Mutating a minibinder against bacterial large ribosomal subunit protein bL21

Target sequence: MYAIIETGGKQYKVEEGREIVVEKLDAGEGETVTFDKVLLVKGDSLKVGNPYVEGAKVTGKVEKHGRAKKIIVFKYKPKKNYRKKQGHRQPFTRIRIEKIEA

Starting binder sequence: DEMEELLELGRYYGEEEAEKFLTMSSVLREIEREDMRKARRRGGSEAEYERIRREMREAMEINRRNFERALERKKNQ

Here is the predicted structure of the unmutated complex.
């Protein structure tokens, strides 16, 4: 069973016992966080939110905070929009997913 | 094609909303492929295949409706 959650305007696939890396959260290391913006849950069947799955939540434990390595992004042939993003170290939070309730 | 129309709307009204829609569409298509693959390995019936297709059609419609509502909110800002 897994879910897709939304946090920081981005979507992440989550499974119990696995870790995800999201945009930095304010919670401290070792704290439990709850994600109530659940876009879908896939188990034996599929539940898709409208826009969020009612009553679903995902809990996890903050493992660490950090900043990503400097990335150099070249958009070589974007869809009619040519843009570069360079020299950015994205702040992040690594979270161990503990429970998906749906 | 409907995908192209939605991308064009996203260009005018909301790139973030279009990106979310495309990401969710991709996830849903992968789910359908996996479910079909598993069903075939089990020797599933035509009824099981049709259930998977119907579930996905309904999911895709919800995703489209979510995107349309998000664009409408953006347009009204």
């Amino acid at each position: 069973m897994y879910a897709i959650i939304e946090t920081g305007g981005k979507q992440y696939k989550v499974e119990e016992g696995r870790e995800i890396v999201v945009e930095k959260l304010d919670a401290g290391e070792g704290e439990t966080v709850t994600f109530d913006k659940v876009l879908l849950v896939k188990g034996d069947s599929l539940k898709v939110g409208n826009p969020y799955v009612e009553g679903a939540k995902v809990t996890g434990k903050v493992e660490k905070h950090g900043r990503a390595k400097k990335i150099i992004v070249f958009k070589y042939k974007p869809k009619k929009n040519y843009r570069k993003k360079q020299g950015h170290r994205q702040p992040f939070t690594r979270i161990r997913i503990e429970k998906i309730e749906a | 094609d409907e995908m192209e129309e939605l991308l064009e709307l996203g260009r005018y009204y909301g790139e973030e909303e279009a990106e979310k829609f495309l990401t969710m569409s991709s996830v849903l298509r992968e789910i359908e492929r996996e479910d079909m693959r598993k069903a075939r390995r089990r020797g599933g019936s035509e009824a099981e295949y049709e259930r998977i297709r119907r579930e996905m059609r309904e999911a895709m419609e919800i995703n489209r409706r979510n995107f349309e509502r998000a664009l409408e909110r953006k347009k009204n800002q």

Every structure and change in binding described here is computed, and none is measured.

Problem: Binder Leu28, on helix 2, grazes target Leu40, Leu46 and Val48. Is the p.Leu28Ile mutant predicted to bind more tightly than the starting design?

Solution: Yes, more tightly in the model, and it becomes the running best. Ile28 grazes only target Leu40, while binder Lys20 gains contact with target Gln11. Isoleucine's earlier branching may shift how the helix sits, though the contacts offer no clear explanation.

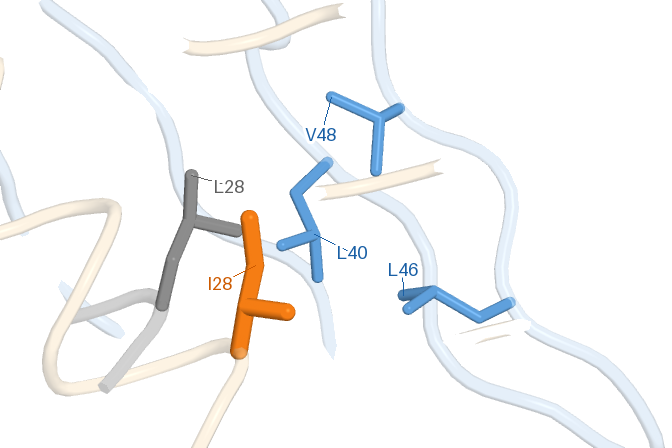
Close-up of p.Leu28Ile, with the old side chain gray, the new one orange, and target Leu40, Leu46 and Val48 blue. In every panel, a dashed line is a polar contact in that particular model; the text follows the consensus of the predictions, so the two can differ.

Problem: Binder Thr23, on helix 2, brushes target Gln11. Binder Asn66, on helix 3, hydrogen-bonds to the backbone of target Gly49 and rests against Pro51. Does p.Thr23His/p.Asn66Leu enhance predicted binding?

Solution: No, it greatly reduces predicted binding. The mutant cannot be placed reliably on the target. Leucine's side chain cannot form the hydrogen bond, a plausible cause, but His23 may contribute.

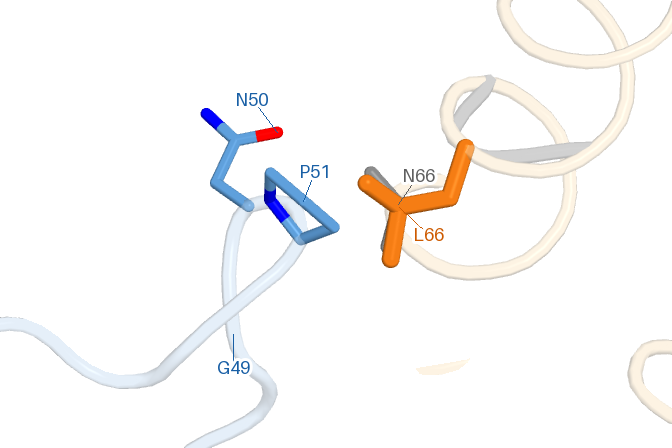
The p.Asn66Leu mutation, overlaid on the earlier pose, with target Gly49, Asn50 and Pro51.

Problem: Binder Arg11, on helix 1, has no lasting target contact, while Asn66 holds the target loop at Gly49 and Pro51. Does p.Arg11Lys/p.Asn66Ala make this a better binder?

Solution: No, a far worse one is predicted. Lys11 stays uninvolved, and Ala66 lies against target Asn50 and Pro51 without the hydrogen bond. Neither mutation is isolated, but touching this loop seems a poor substitute for bonding to it.

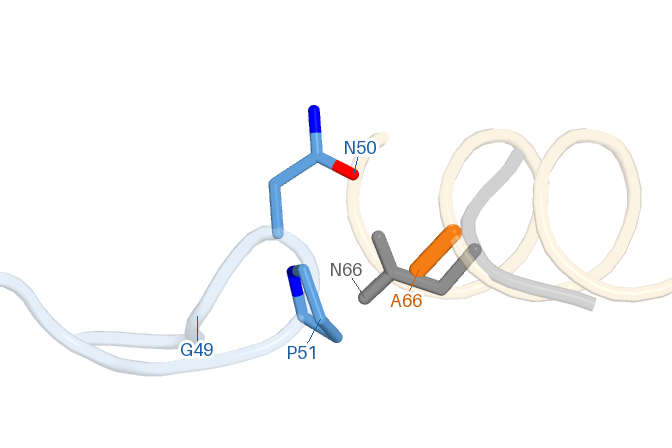
The p.Asn66Ala mutation beside target Gly49, Asn50 and Pro51.

Problem: On binder helix 3, Ala59 lightly touches target Leu46 and Val48, and Asn66 bonds to target Gly49. Would p.Ala59Phe/p.Asn66Tyr be a step backward?

Solution: Yes, predicted binding worsens sharply, and no dependable bound arrangement emerges. Two aromatic rings may crowd the interface, and the asparagine amide is gone again. These effects cannot be separated.

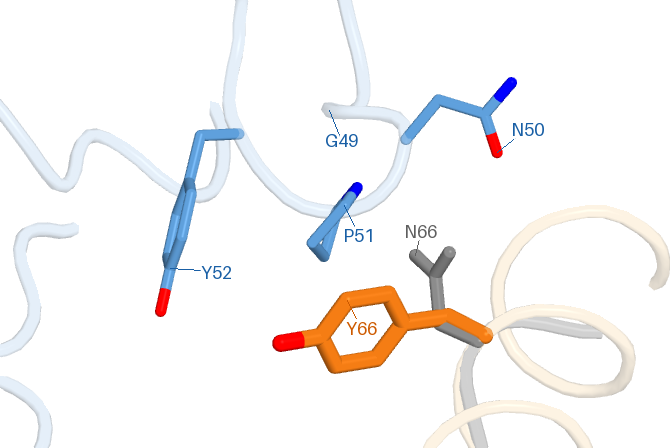
The p.Asn66Tyr mutation, overlaid on the earlier pose, with target Gly49, Asn50, Pro51 and Tyr52.

Problem: Binder Thr23 just reaches target Gln11, and binder Met56, on helix 3, makes no steady contact. Would you expect p.Thr23Tyr/p.Met56Ala to help the binder engage the target?

Solution: Yes, it is predicted to help, and both mutations join the running best. Tyr23 lies against target Ile4 and Gln11, while Ala56 stays out of contact. Binder Met24, Val27 and Ala59 gain packing against target Ile4, Leu40 and Leu46, respectively. The ring probably covers strand surface that threonine cannot reach, although Ala56, which suits a helix, could also contribute.

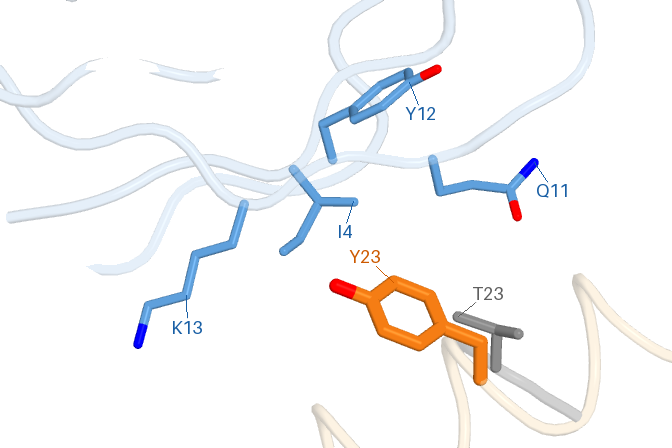
The p.Thr23Tyr mutation beside target Ile4, Gln11, Tyr12 and Lys13.

Problem: On binder helix 2, Met24 nestles against target Ile4, Leu39 and Leu40, and Asp35 forms a salt bridge with target Lys42. So, p.Met24Phe/p.Asp35Glu: good idea or bad idea for binding?

Solution: Bad idea; predicted binding drops. Phe24 keeps methionine's partners and adds target Gln11, and Glu35 keeps the bridge while leaning on Lys42. However, binder Lys20 loses target Leu39, and binder Val27 and Ile31 lose target Leu40. Either the rigid ring or the longer acid may prop the helix away from the strand.

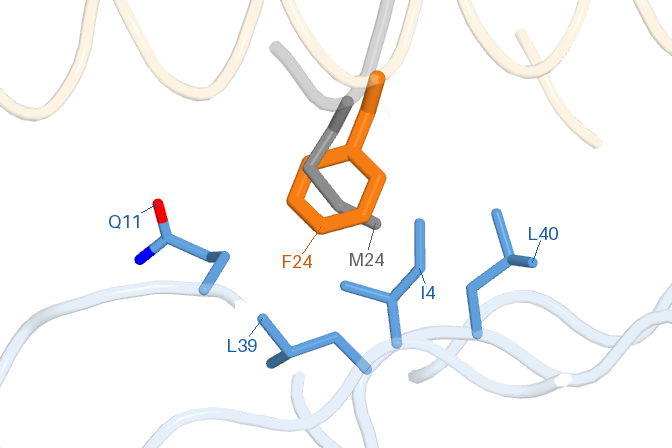
The p.Met24Phe mutation among target Ile4, Gln11, Leu39 and Leu40.

Problem: Binder Glu8, on helix 1, and Gly44, in a loop, have no regular target partners. Does the p.Glu8Arg/p.Gly44Ala mutant bind more tightly in the model than the running best?

Solution: No, it is predicted to bind about as tightly, and is set aside. Neither new side chain engages the target, which probably explains why even a charge reversal is tolerated.

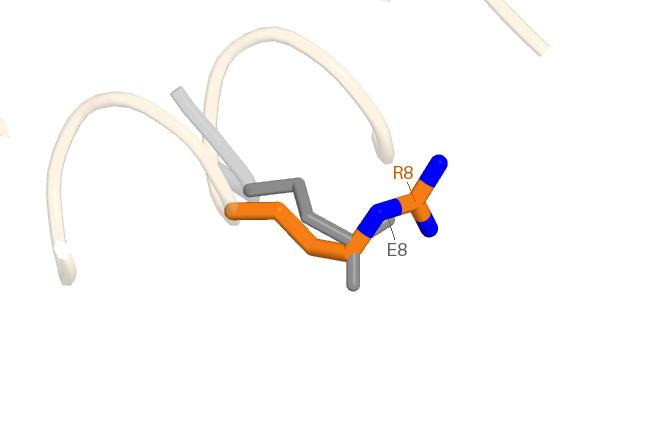
The p.Glu8Arg mutation, with the old binder overlaid on the new pose and no target residue near enough to draw.

Problem: Binder Tyr23 covers target Ile4 and Gln11. Does p.Tyr23Asn enhance predicted binding?

Solution: No, it reduces predicted binding severely. Asn23 only skims target Gln11. Binder Met24 and Val27 lose target Ile4, and Val27 also loses target Leu40. This single mutation shows that position 23 matters, presumably because a short polar amide cannot replace a broad ring against hydrophobic Ile4.

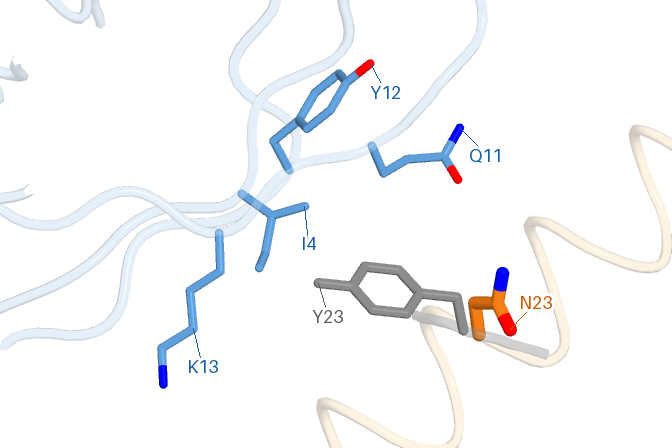
The p.Tyr23Asn mutation beside target Ile4, Gln11, Tyr12 and Lys13.

Problem: Binder Val27, on helix 2, sits against target Ile4 and Leu40. Binder Glu55, on helix 3, lies along target Ser45 and Leu46 and hydrogen-bonds to the Leu46 backbone. Does p.Val27Met/p.Glu55Phe make this a better binder?

Solution: No, a much worse one by prediction. Met27 retains only target Ile4, which binder Met24 loses, and Phe55 finds no stable partner. Phenylalanine cannot replace the carboxylate's hydrogen bond, and methionine may fit poorly where compact valine sits. Either could account for the loss.

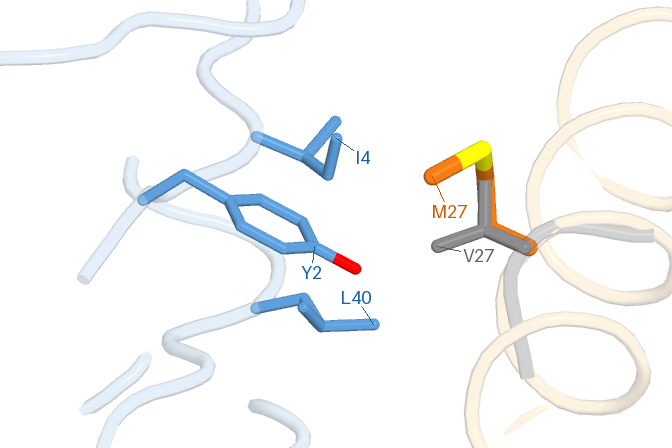
The p.Val27Met mutation beside target Tyr2, Ile4 and Leu40.

Problem: On binder helix 3, Glu48 has no persistent contact and Ala59 meets target Leu46. Would p.Glu48Asp/p.Ala59Gly be a step backward?

Solution: No, the prediction is more like standing still, so the running best stays. Asp48 remains uninvolved, Gly59 just brushes target Val48, and binder Ile31 loses target Leu46. Binder Ile28 and Ile62 gain target Val48 and Asn50, respectively, which may compensate.

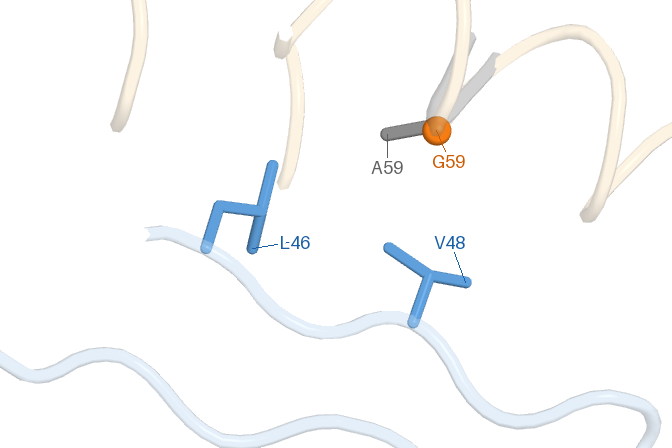
The p.Ala59Gly mutation beside target Leu46 and Val48.

Problem: Binder Tyr12, on helix 1, and Glu19, on helix 2, make no sustained target contact. Would you expect p.Tyr12Lys/p.Glu19Arg to help engagement?

Solution: No, predicted engagement seems unaffected, and neither mutation is kept. Neither new residue finds a partner. Binder Tyr23 and Met24 nevertheless lose target Ile4, and binder Val27 loses target Leu40. The contacts do not explain this outcome, a caution against reading too much into any lost contact.

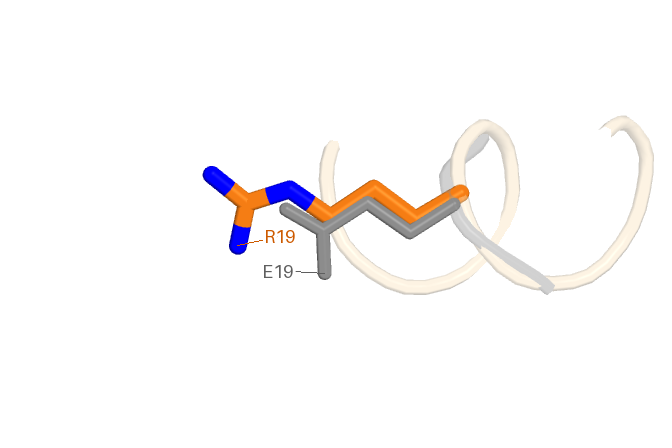
The p.Glu19Arg mutation, with no target residue close enough to show.

Problem: The methyl group of binder Ala59 rests on target Leu46. Now, p.Ala59Gly alone: good idea or bad idea for binding?

Solution: Neither, really. Predicted binding holds steady, and alanine stays. Gly59 grazes target Val48, while binder Ile28 again gains Val48 and binder Ile62 gains target Asn50. The methyl seems dispensable, perhaps because nearby side chains settle closer without it.

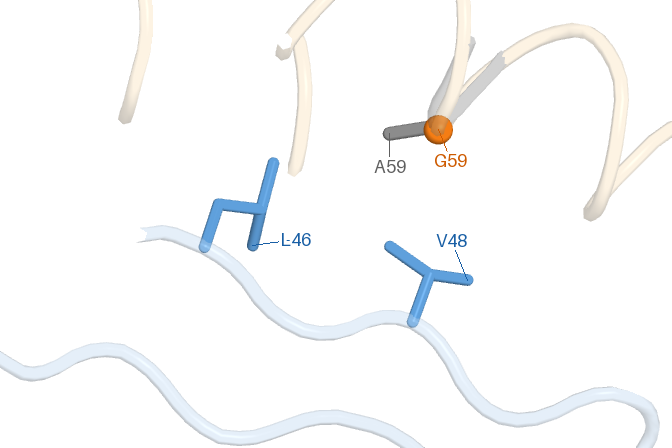
The p.Ala59Gly mutation with target Leu46 and Val48.

Problem: Binder Met60, on helix 3, has no consistent target contact. Is the p.Met60Arg mutant expected to bind more tightly than the running best?

Solution: No, about as tightly in the model, and it is not adopted. Arg60 also lacks a partner, so its charge probably has little to act on.

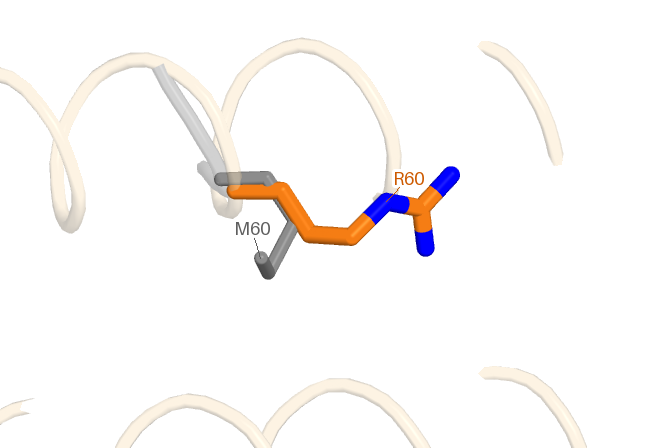
The p.Met60Arg mutation, with no target residue within drawing range.

Problem: Binder Glu19, on helix 2, and Arg65, on helix 3, both lack steady target contacts. Does p.Glu19Arg/p.Arg65Gln enhance predicted binding?

Solution: No, computed binding is essentially unaltered, and the running best stands. Both new residues stay uninvolved, which likely explains the tolerance. Binder Ala59 gains contact with target Val48 without evident benefit.

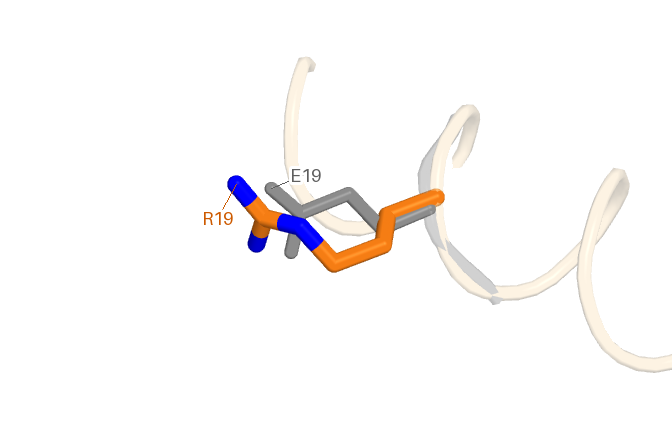
The p.Glu19Arg mutation, with no target residue near enough to appear.

Problem: Binder Gly44 sits in a loop without a target partner. Does p.Gly44Ala alone make this a better binder?

Solution: No, it is predicted to be much the same, so glycine stays. Ala44 makes no lasting contact either. The loop apparently does not need glycine's extra backbone freedom.

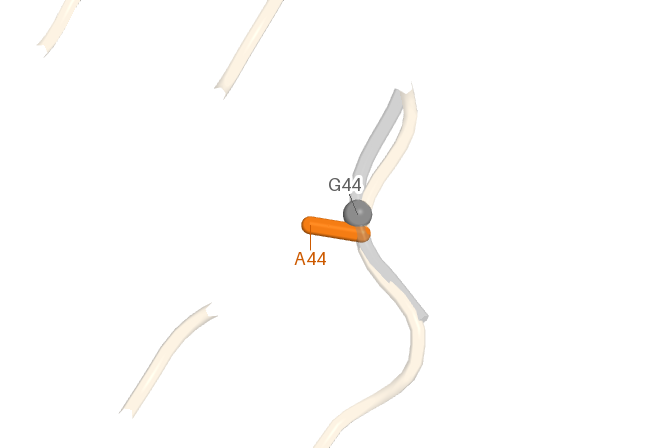
The p.Gly44Ala mutation, with no target residue close enough to draw.

Problem: Binder Met24 fits against target Ile4, Leu39 and Leu40. Would p.Met24Tyr be a step backward?

Solution: Yes, predicted binding worsens greatly, and the model finds no convincing placement. Flexible methionine probably adapts to this hydrophobic patch better than a rigid ring. The earlier Phe24 mutant suffers less, which suggests an added cost for tyrosine's hydroxyl, though that mutant also carries Glu35.

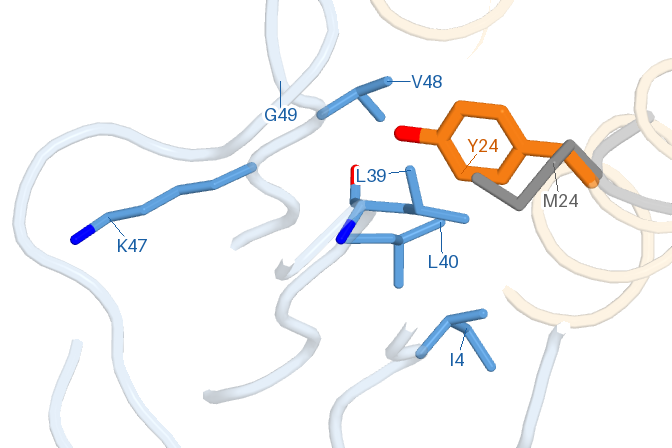
The p.Met24Tyr mutation, overlaid on the earlier pose, with target residues including Ile4, Leu39 and Leu40.

Problem: Binder Gly44 has no target partner, and binder Ala59 touches target Leu46. Would you expect p.Gly44Ala/p.Ala59Gly to help engagement?

Solution: No, modelled engagement seems unaffected, as with each mutation alone, and the pair is left out. Ala44 stays uninvolved and Gly59 skims target Val48. Binder Ile28 and Ile62 again pick up target Val48 and Asn50, possibly offsetting the missing methyl.

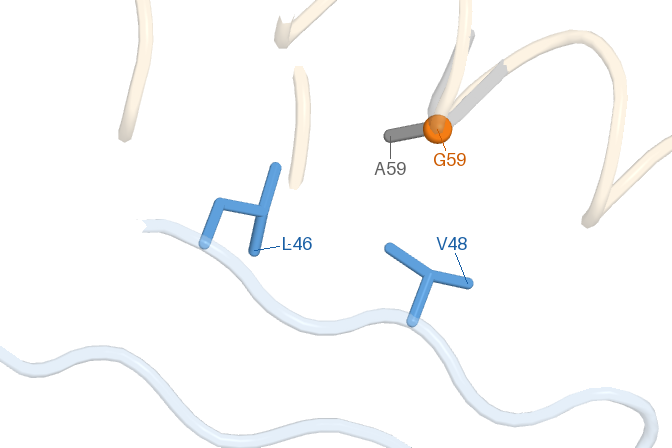
The p.Ala59Gly mutation near target Leu46 and Val48.

Problem: Binder Ala59 abuts target Leu46, while binder Asn66 bonds to the backbone of target Gly49 and touches Pro51. So, p.Ala59Arg/p.Asn66Asp: good idea or bad idea for binding?

Solution: Bad idea; predicted binding drops steeply, leaving no trustworthy pose. Aspartate resembles asparagine in shape, but its side chain cannot donate a hydrogen bond to a backbone carbonyl. That may be the cause, as may bulky, charged arginine beside target Leu46.

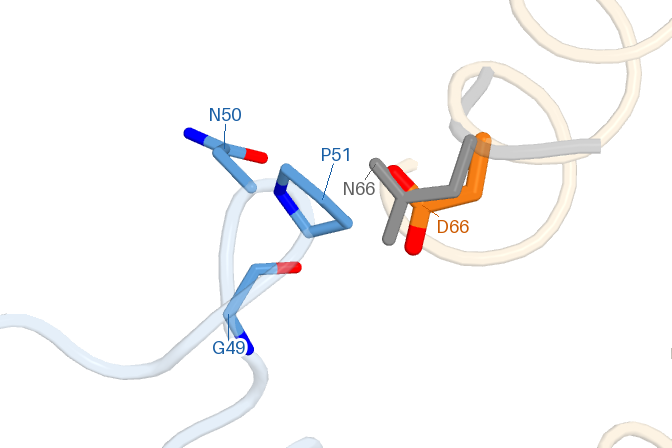
The p.Asn66Asp mutation, overlaid on the earlier pose, with target Gly49, Asn50 and Pro51.

Problem: Binder Lys38, on helix 2, has no steady target contact. Is the p.Lys38Arg mutant predicted to bind more tightly than the running best?

Solution: No, about as tightly by prediction, so lysine stays. Arg38 comes near the similarly charged target Lys42. Water may screen the repulsion enough to make it harmless.

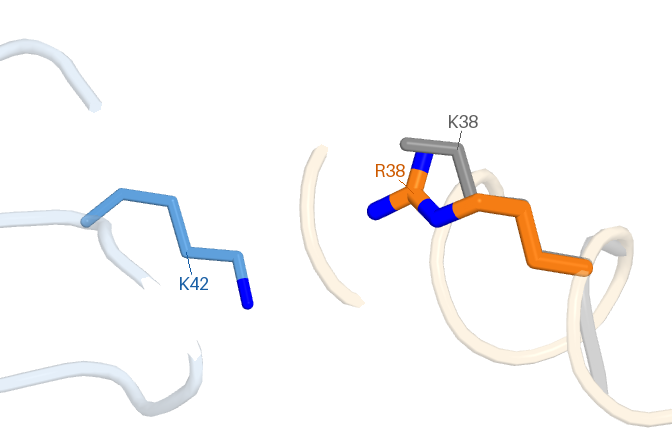
The p.Lys38Arg mutation beside target Lys42.

The best design overall is p.Thr23Tyr/p.Leu28Ile/p.Met56Ala. It is predicted to bind far better than the start, with a confidently modelled interface.

Final binder sequence: DEMEELLELGRYYGEEEAEKFLYMSSVIREIEREDMRKARRRGGSEAEYERIRREAREAMEINRRNFERALERKKNQ

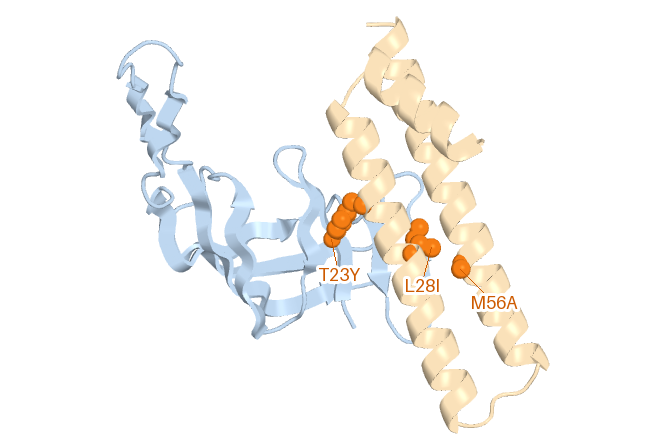
The final complex, with the target pale blue, the binder pale orange, and side chains that differ from the start as orange spheres.

The predictions favor a binder whose helix 2 covers the hydrophobic surface of the target's strands. That means tyrosine at 23 over target Ile4 and Gln11, flexible methionine at 24 against Ile4, Leu39 and Leu40, and probably compact valine at 27. Isoleucine is preferred to leucine at 28. Binder Ile31 meets target Tyr2, Leu40, Lys42 and Leu46, and salt bridges join binder Lys20 to target Glu6 and binder Asp35 to target Lys42, though no mutant tests these three positions individually.

On helix 3, the favored designs keep Glu55 and Asn66 hydrogen-bonded to the target backbone at Leu46 and Gly49. Between them lie a small residue at 59, either alanine or glycine, and Ile62 against target Val48. Every mutant replacing Glu55 or Asn66 is predicted to be far worse, although each carries a second mutation.

The predictions argue against rings at binder position 24, a short polar residue at 23, the loss of either backbone hydrogen bond and, less certainly, bulk at 59. Mutants that alter only positions without target contacts leave predicted binding about where it is.